# Fitting a minibinder to a Parcubacteria serine hydrolase

The target was a serine hydrolase family protein from the Parcubacteria group, or possibly one domain of it. The site lay where a helix meets strands and loops, with exposed hydrophobic side chains bordered by charged ones. All structures and binding outcomes described here were computed, and none came from an assay.

Target sequence: MIKRVFLIHGWGGKPDNHWFPWLSWELKSRGFDVYALTMPHADAPKVSEWVVTIKDAVGRPDKETFFVGHSLGCIAVVRYIEQLQKTARVGGCVFVAGFLSDLGIPEVEDFVNTPLDVGKAKSHCPKFVTIFSDNDSYISMEKSLEFQKALGAKAILERGKGHFSKKEGVDALPSVFRSIIEMSE

Starting binder, 64 residues: MEELKKAAEKLSPQNQLYAEVIFLLLENNPDMSEEDREKLMSMMREAIEKDSQELFEKALDFVQ

In silico complex, binder last:
């Protein structure tokens, strides 16, 4: 059974953002199929469009289906998982710079203006990892811990990684790779 | 550990968050040896006493 990993970029992003190409190469070398998705209207995102895009790309999910999100991509994955049919399961999620509450940014409000059904998300996904930075200018550590606690996720703090962008020097992120390997074994 | 968590409430805001993360990591690591747990607690006690970000960063590196 082939393991599949879907990579979901953030607001205004692209499928080759930041550390996504590095992660894709590393995971493919370990036998994963890796799908870095192009999310629709990334600079004016709508949660319904992003969820449909994830759903269409994933097709039938199973316990060998894994997700990696960056920033807005994290909550987009959670919104996709919330809408799964009751018997559907995924293998796990690794969320980098994730959040679940308003950041004061109108363009992302659509994704967080409805309460998250954490119980439903956990019923479809047994493993969550959150990776966050202590100096992210968008996502405070308080917002990161809020997201971590809501999901009951394993937490990893990366010091000095900003918003995990290539411009901030983050073009590889070994903690994501290790997390996917560990949760898929 | 509950005594350290209470002491951490008096830290600067940023160091309160560092302490919270370190306590979370410790609570979710049941396989840590008693020796390592005791060393981490000693590191945390000093970091809290001094309200020192550098010491919290060292404790974070130790627990991760």
């Amino acid at each position: 059974m082939i393991k599949r990993v879907f990579l979901i970029h953030g607001w205004g992003g692209k499928p080759d953002n930041h550390w996504f190409p590095w992660l894709s190469w590393e995971l493919k070398s370990r036998g994963f199929d890796v799908y870095a998705l192009t999310m629709p209207h990334a600079d004016a995102p709508k949660v319904s469009e992003w969820v449909v895009t994830i759903k269409d790309a994933v097709g039938r999910p199973d316990k060998e289906t894994f997700f990696v999100g960056h920033s807005l991509g994290c909550i987009a994955v959670v919104r996709y998982i919330e809408q799964l049919q009751k018997t559907a399961r995924v293998g796990g999620c690794v969320f980098v710079a994730g959040f679940l509450s308003d950041l004061g940014i109108p363009e992302v409000e659509d994704f967080v203006n409805t309460p998250l059904d954490v119980g439903k998300a956990k019923s479809h996904c047994p493993k969550f990892v959150t990776i966050f930075s202590d100096n992210d200018s968008y996502i405070s550590m308080e917002k990161s811990l809020e997201f971590q606690k809501a999901l009951g996720a394993k937490a990893i703090l990366e010091r000095g990684k900003g918003h995990f962008s290539k411009k901030e020097g983050v073009d590889a992120l070994p903690s994501v790779f290790r997390s996917i390997i560990e949760m898929s074994e | 550990m509950e005594e350290l968590k209470k002491a951490a409430e008096k830290l600067s805001p940023q160091n309160q968050l560092y302490a919270e993360v370190i306590f979370l990591l410790l609570e979710n690591n049941p396989d840590m040896s008693e020796e390592d747990r005791e060393k981490l607690m000693s590191m945390m006690r000093e970091a809290i006493e001094k309200d020192s970000q550098e010491l919290f960063e060292k404790a974070l590196d130790f627990v991760q």

The binder's helix 2 lay across target residues F132, M141, L145 and L157, with target D134, E142, Q148, K149 and A155 around them. Its helix 4 and C-terminus met target L157 and R159. Each variant was made from the best design so far, called the working design, and compared with it. All mutations were in the binder.

## Helix 2 and the C-terminal end

The first variant combined Y18S and L24H. Binder Y18 had hydrogen-bonded to target D134 and packed against D134 and L157, while binder L24 rested on target Q148 and A155. The pair was predicted to be highly detrimental to binding. No reliable model of the complex emerged. Serine probably lacked the reach of tyrosine, and histidine was a more polar replacement for leucine, but the two effects could not be separated.

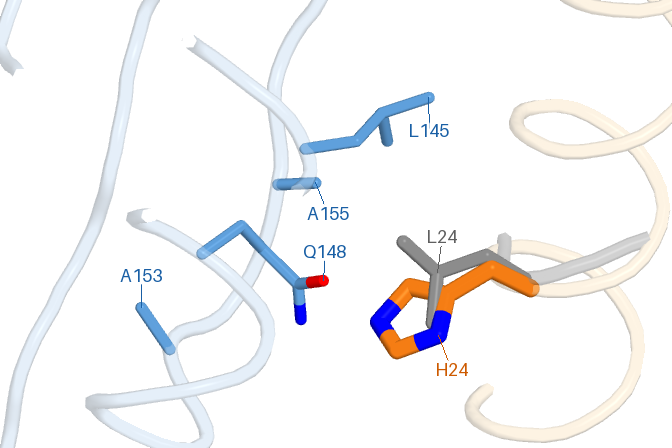
L24H overlaid on the earlier design's pose near target L145, Q148, A153 and A155, with the old side chain gray, the new one orange and target residues blue. Only one of the repeated predictions is pictured each time, with dashes for its possible hydrogen bonds; a bond that most other predictions lack is treated as absent in the text.

Q64S shortened the binder's last residue, which had hydrogen-bonded to the backbone of target L157. Carrying it, the binder was expected to attach about as firmly as before, and Q64 was retained. Serine only grazed target L157 and R159. Elsewhere, binder L25 met target L157, and binder N28 touched target K154 and hydrogen-bonded to the A155 backbone, while binder Y18 lost target D134 and binder V21 lost target L157. These gains and losses may have balanced.

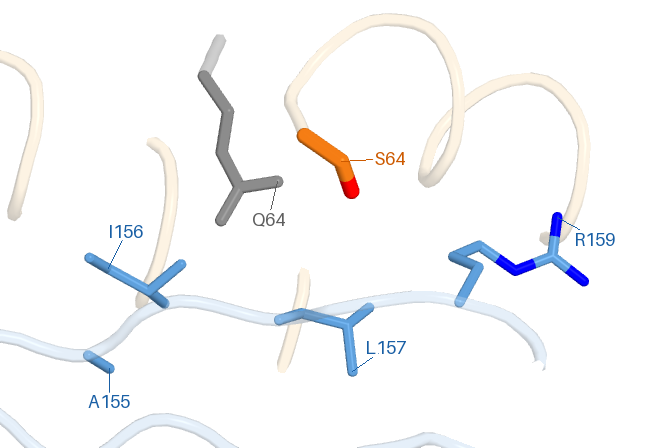
Q64S beside target A155, I156, L157 and R159.

L60Y and D61E altered neighbors in helix 4. Binder L60 had packed on target L157 and R159, and binder D61 had formed a salt bridge with R159. Predicted binding was far worse than that of the working design, with no dependable placement on the target. Since glutamate preserved the charge, the bulky tyrosine was the likelier cause, although a longer acid could also have misaligned the salt bridge.

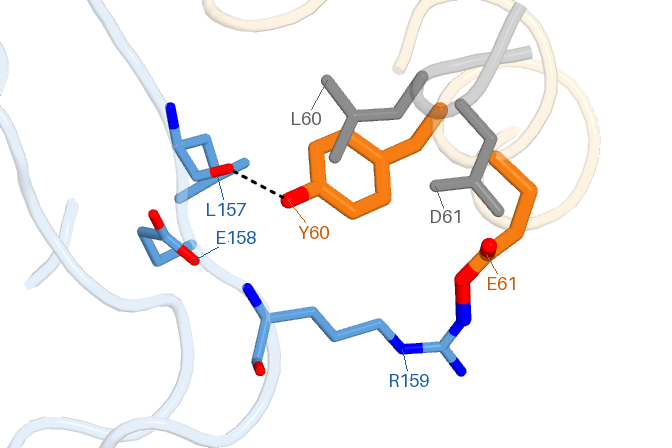
L60Y and D61E beside target L157, E158 and R159.

L17H and L60E replaced two leucines, the first lying against target M141 and E142, the second against target L157 and R159. Modelled binding suffered greatly, and the binder's position became uncertain. Glutamate might in principle have paired with R159, but both mutations put polar groups where hydrocarbon had covered the target, and either could have been costly.

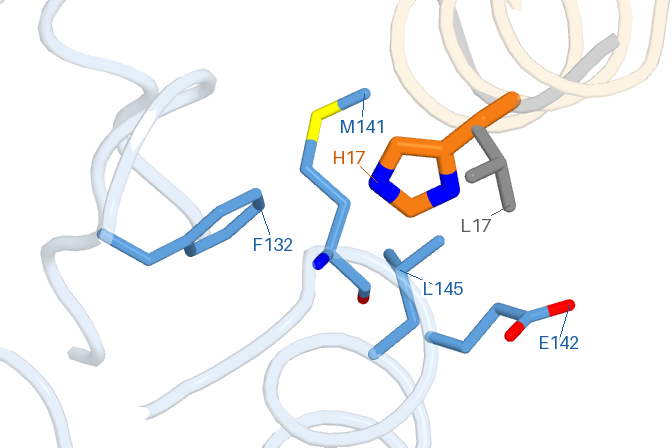
L17H overlaid on the earlier design's pose near target F132, M141, E142 and L145.

E20D came with L25F. Binder E20 had packed on target L145 and formed a salt bridge with K149, whereas binder L25 only brushed target A155. The variant was predicted to underperform the working design, and no trustworthy pose was found. The shorter aspartate may have fallen short of K149, or phenylalanine may have crowded the surface near A155.

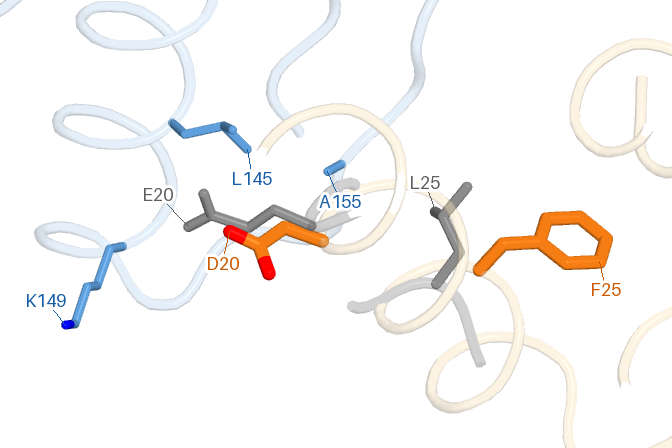
E20D and L25F with target L145, K149 and A155.

## The R159 edge and the central patch

E57Q removed a charge from helix 4. Binder E57 had packed against target R159 and formed a salt bridge with it, but also sat near the like charge of target D134. For predicted binding the mutation was neutral, and it was not adopted. Glutamine kept the packing and hydrogen-bonded to R159. Relief from the repulsion plausibly offset the lost salt bridge.

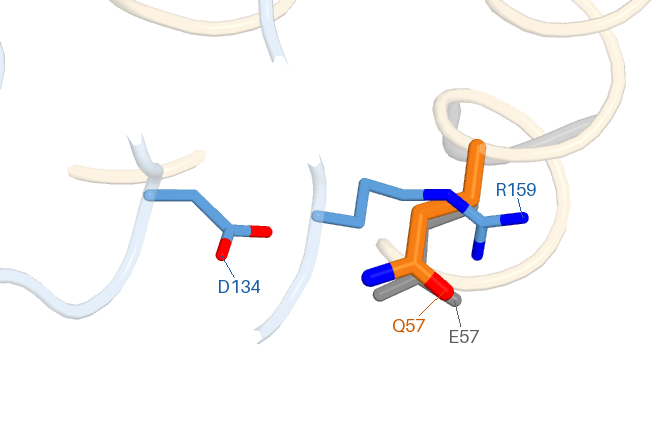
E57Q with target D134 and R159.

V21R changed the middle of helix 2, where valine had nestled among target F132, L145 and L157. With arginine there, the binder was expected to attach far less firmly. The complex could not be modelled with confidence. A long, charged side chain probably found neither room nor a compensating partner in this hydrophobic patch.

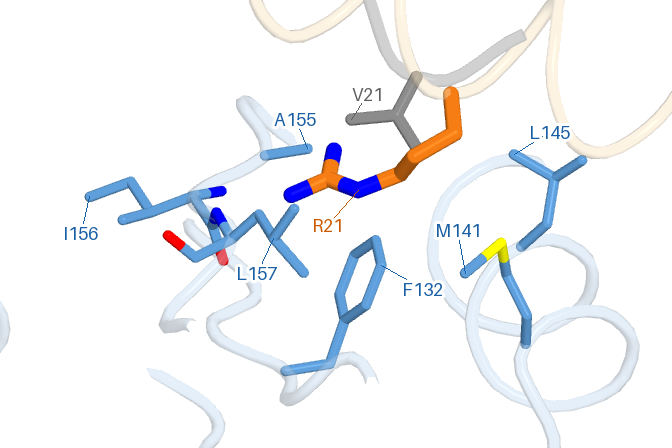
V21R among target F132, M141, L145, A155, I156 and L157.

Y18F and E20Y were made together. Binder Y18 had supplied a hydrogen bond to target D134 and packing on D134 and L157, and binder E20 had lain along target L145 while pairing with K149. Computed binding fell far below that of the working design, with no credible pose. The variant lacked both the hydroxyl at 18 and the charge at 20, and added a ring that might not have fitted, so no single cause could be assigned.

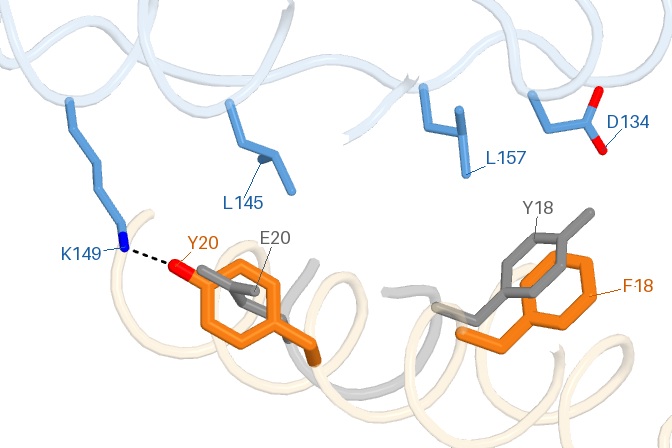
Y18F and E20Y with target D134, L145, K149 and L157.

Q64I made the terminal residue hydrophobic, replacing the glutamine that bonded to the backbone of target L157. Predicted binding was essentially unaffected, and the working design stood. Isoleucine packed on target R159, while binder Y18 lost its packing on target D134. As with serine, the terminal hydrogen bond appeared dispensable, perhaps because a chain end tends to be mobile.

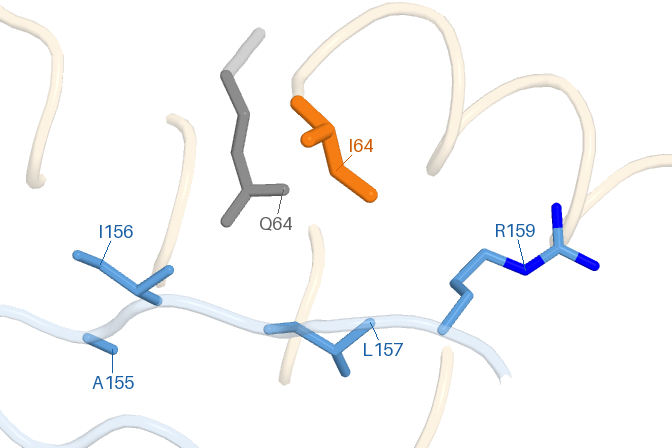
Q64I near target A155, I156, L157 and R159.

Q14F was paired with L60Q. Binder Q14 had made only glancing contact with target D134 and M141, and binder L60 had covered target L157 and R159. The variant's modelled binding lagged far behind the working design, and its docking was unresolved. Every replacement of L60 had now accompanied a large loss, suggesting that leucine's size and nonpolar character mattered. Each had come with another mutation, however, and here the added phenylalanine could have contributed.

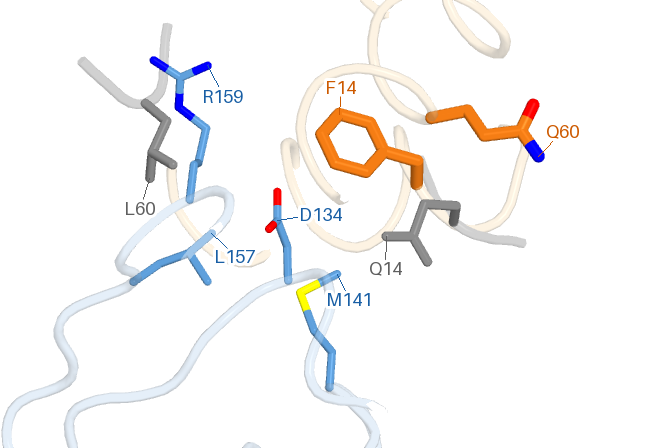
Q14F and L60Q overlaid on the earlier design's pose near target D134, M141, L157 and R159.

E57F placed an aromatic ring where glutamate had paired with target R159 close to target D134. The mutation was predicted to be beneficial, and this variant became the working design. Phenylalanine packed on R159, with neither the salt bridge nor the nearby like charge remaining. Because E57Q had been neutral, removing the charge was probably insufficient by itself. The ring likely offered a broader surface to the arginine, whose flat, positive end often associates with aromatic faces.

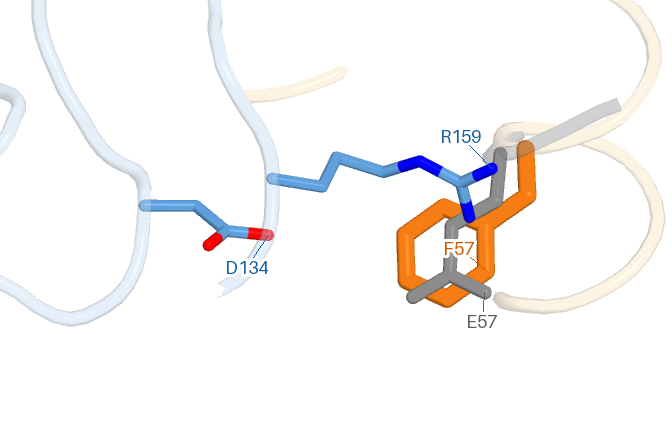
E57F with target D134 and R159.

## The face of helix 2

L24H was next combined with Q64M. Binder L24 had packed on target Q148 and A155, and binder Q64 had hydrogen-bonded to the target L157 backbone. Carrying both, the binder was expected to hold much less firmly, and no convincing pose was obtained. Position 64 had tolerated serine and isoleucine, whereas L24H had appeared in another large loss. Histidine was thus the stronger suspect, perhaps being too polar or rigid for this contact, though it was never tried alone.

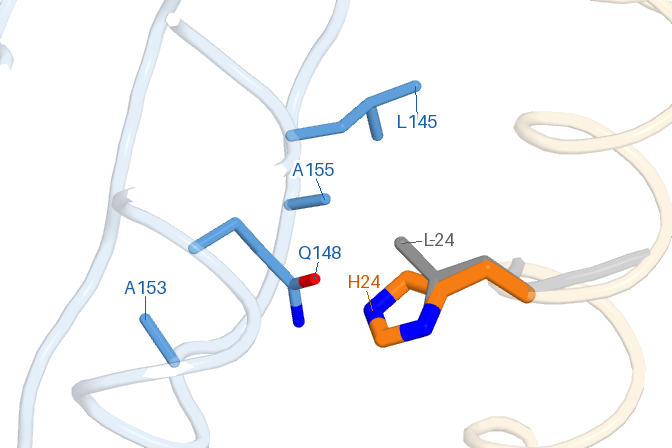
L24H overlaid on the earlier design's pose near target L145, Q148, A153 and A155.

Y18P replaced a tyrosine that hydrogen-bonded to target D134 and, in the working design, packed on D134, M141 and L157. Predicted binding was much worse than before, without a reliable arrangement of the partners. Proline offered neither the large ring nor its hydroxyl and, lacking a backbone NH, may also have distorted helix 2.

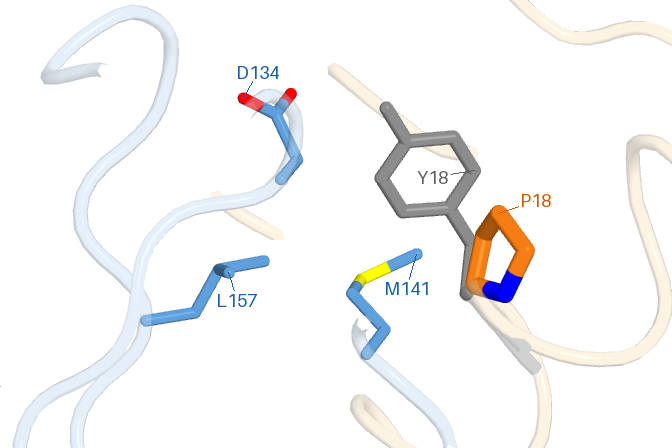
Y18P with target D134, M141 and L157.

V21N put a small polar side chain in place of the valine touching target F132, L145 and L157. Computed binding suffered severely. Asparagine still met F132 and L145 but lost L157. The binder's E20 lost its salt bridge to target K149, its L24 traded target A155 for L145, and its L60 left target R159, while its Q64 gained target I156. Together with V21R, this suggested that the patch needed a nonpolar partner, and that modest size was not enough.

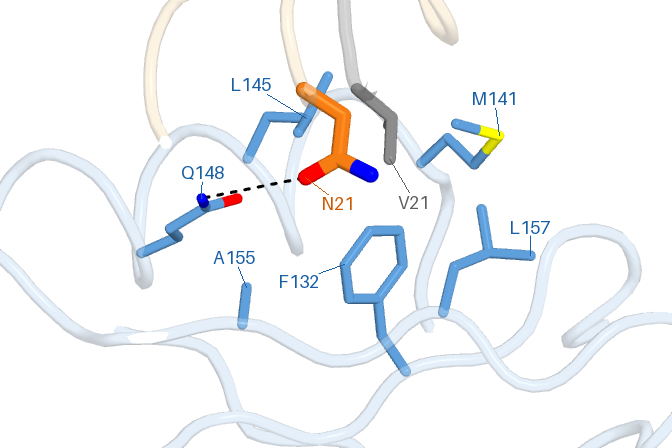
V21N among target F132, M141, L145, Q148, A155 and L157.

## The rims of the interface

P13K and N28Q lay toward opposite ends of helix 2, where neither original residue had a steady contact with the target. The variant was predicted to outperform the working design by a wide margin, and both mutations were carried forward. Binder K13 packed on target E142 and formed a salt bridge with it. Binder Q28 packed on target K154 and A155 and hydrogen-bonded to the A155 backbone. The longer side chains apparently extended the interface at both ends, though this variant could not apportion the gain.

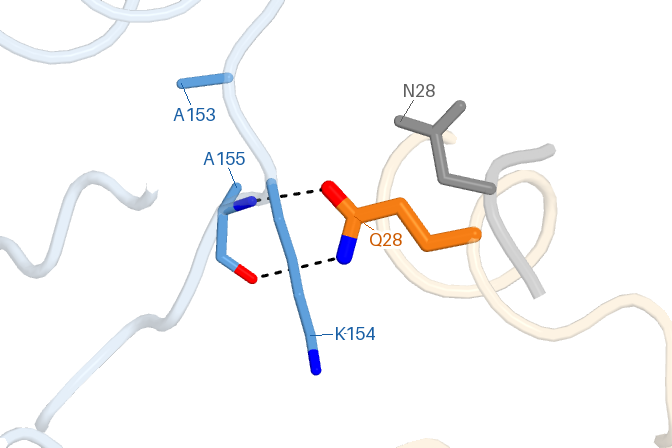
N28Q beside target A153, K154 and A155.

Q28I replaced the new glutamine, with its packing on target K154 and A155 and its hydrogen bond to the A155 backbone. The mutation was predicted to be strongly detrimental. Isoleucine touched only K154, while binder K13 lost its packing on target E142 and binder L24 lost target A155. A hydrocarbon side chain cannot hydrogen-bond to a strand, so the result suggested that glutamine's amide helped hold this end of the helix in place.

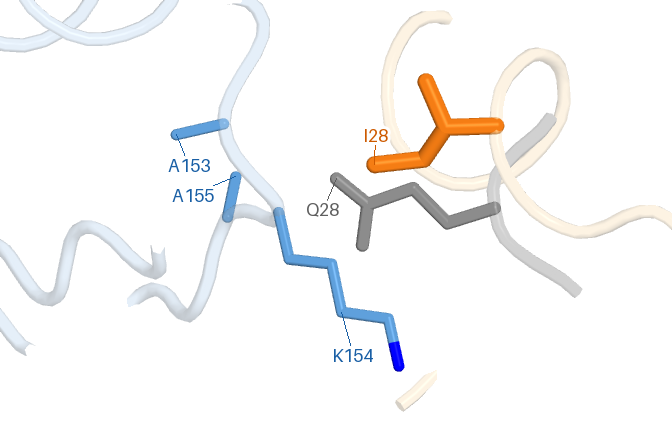
Q28I beside target A153, K154 and A155.

L25I and Q28L changed adjacent turns. Binder L25 by now packed on target A155, and binder Q28 engaged target K154 and A155, including the backbone bond. With these mutations, the binder was expected to attach less firmly. I25 kept the A155 contact, but L28 merely skimmed target Q148, A153, K154 and A155. Binder K13 lost both packing and salt bridge with target E142, and binder L24 lost A155. The missing amide was again a plausible cause, although L25I could have played a part.

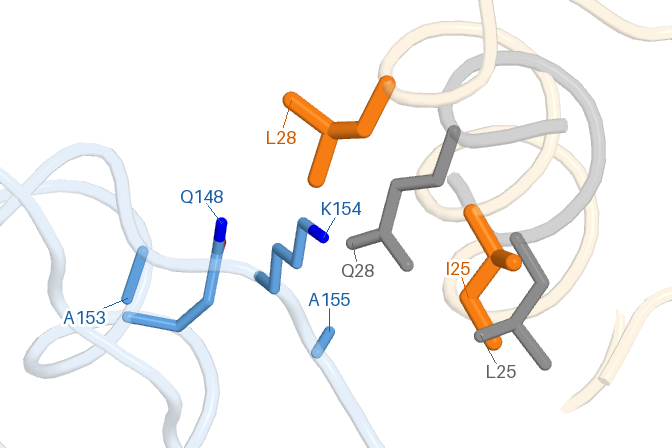
Q28L and L25I near target Q148, A153, K154 and A155.

Q16K was combined with Q64S. Binder Q16 had no persistent target contact, and binder Q64 still bonded to the target L157 backbone. Predicted binding was on par with the working design, which was kept. Neither new residue engaged the target steadily, and binder K13 lost its packing on target E142 but retained the salt bridge. Positions 16 and 64 both seemed to contribute little.

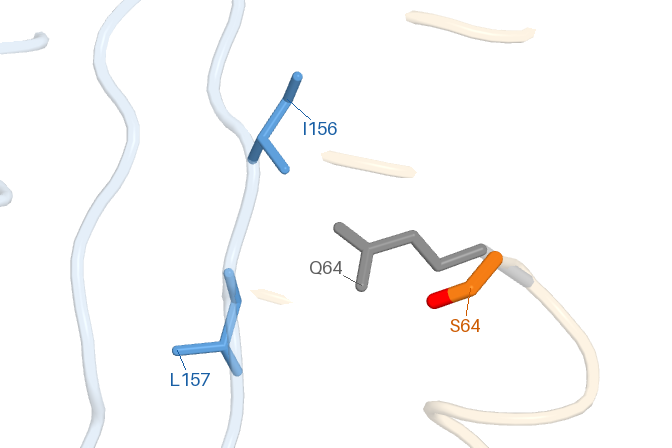
Q64S near target I156 and L157.

## What the target wants from a binder

The best design overall carried P13K, N28Q and E57F. It was predicted to bind far better than the starting design, with a confidently modelled interface.

Final binder: MEELKKAAEKLSKQNQLYAEVIFLLLEQNPDMSEEDREKLMSMMREAIEKDSQELFFKALDFVQ

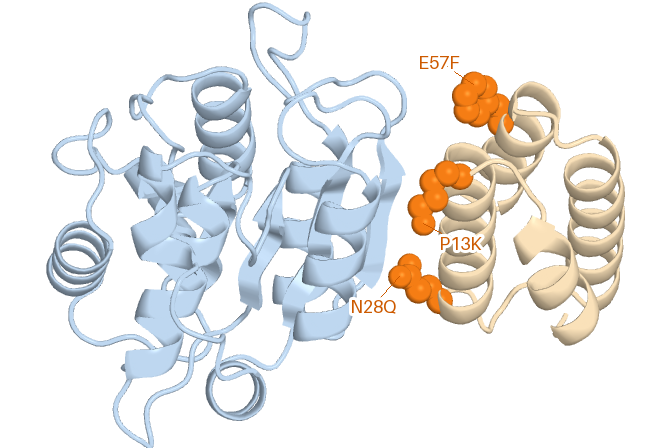
The whole final complex, with the target pale blue, the binder pale orange and the side chains that differ from the start as orange spheres.

The predictions favored a hydrophobic center, with a compact nonpolar residue, binder V21, against target F132, L145 and L157. They also favored keeping the binder's Y18 against target D134, M141 and L157, and its leucines at 17, 24 and 60, although the evidence for the leucines came only from paired mutations.

At the rims, the models preferred side chains matched to particular partners: glutamine at 28 for the backbone of target A155, an aromatic ring at 57 for target R159, and lysine at 13 for target E142, though the lysine was never tested alone. Binder E20 and D61 retained their salt bridges to target K149 and R159, with their individual worth unresolved. Positions 16 and 64 tolerated change.

The changes to avoid, on these predictions, were polar or charged residues at 21, proline at 18, and aliphatic replacements for the amide at 28. Less certainly, the same held for histidine at 17 or 24 and for bulky or polar residues at 60.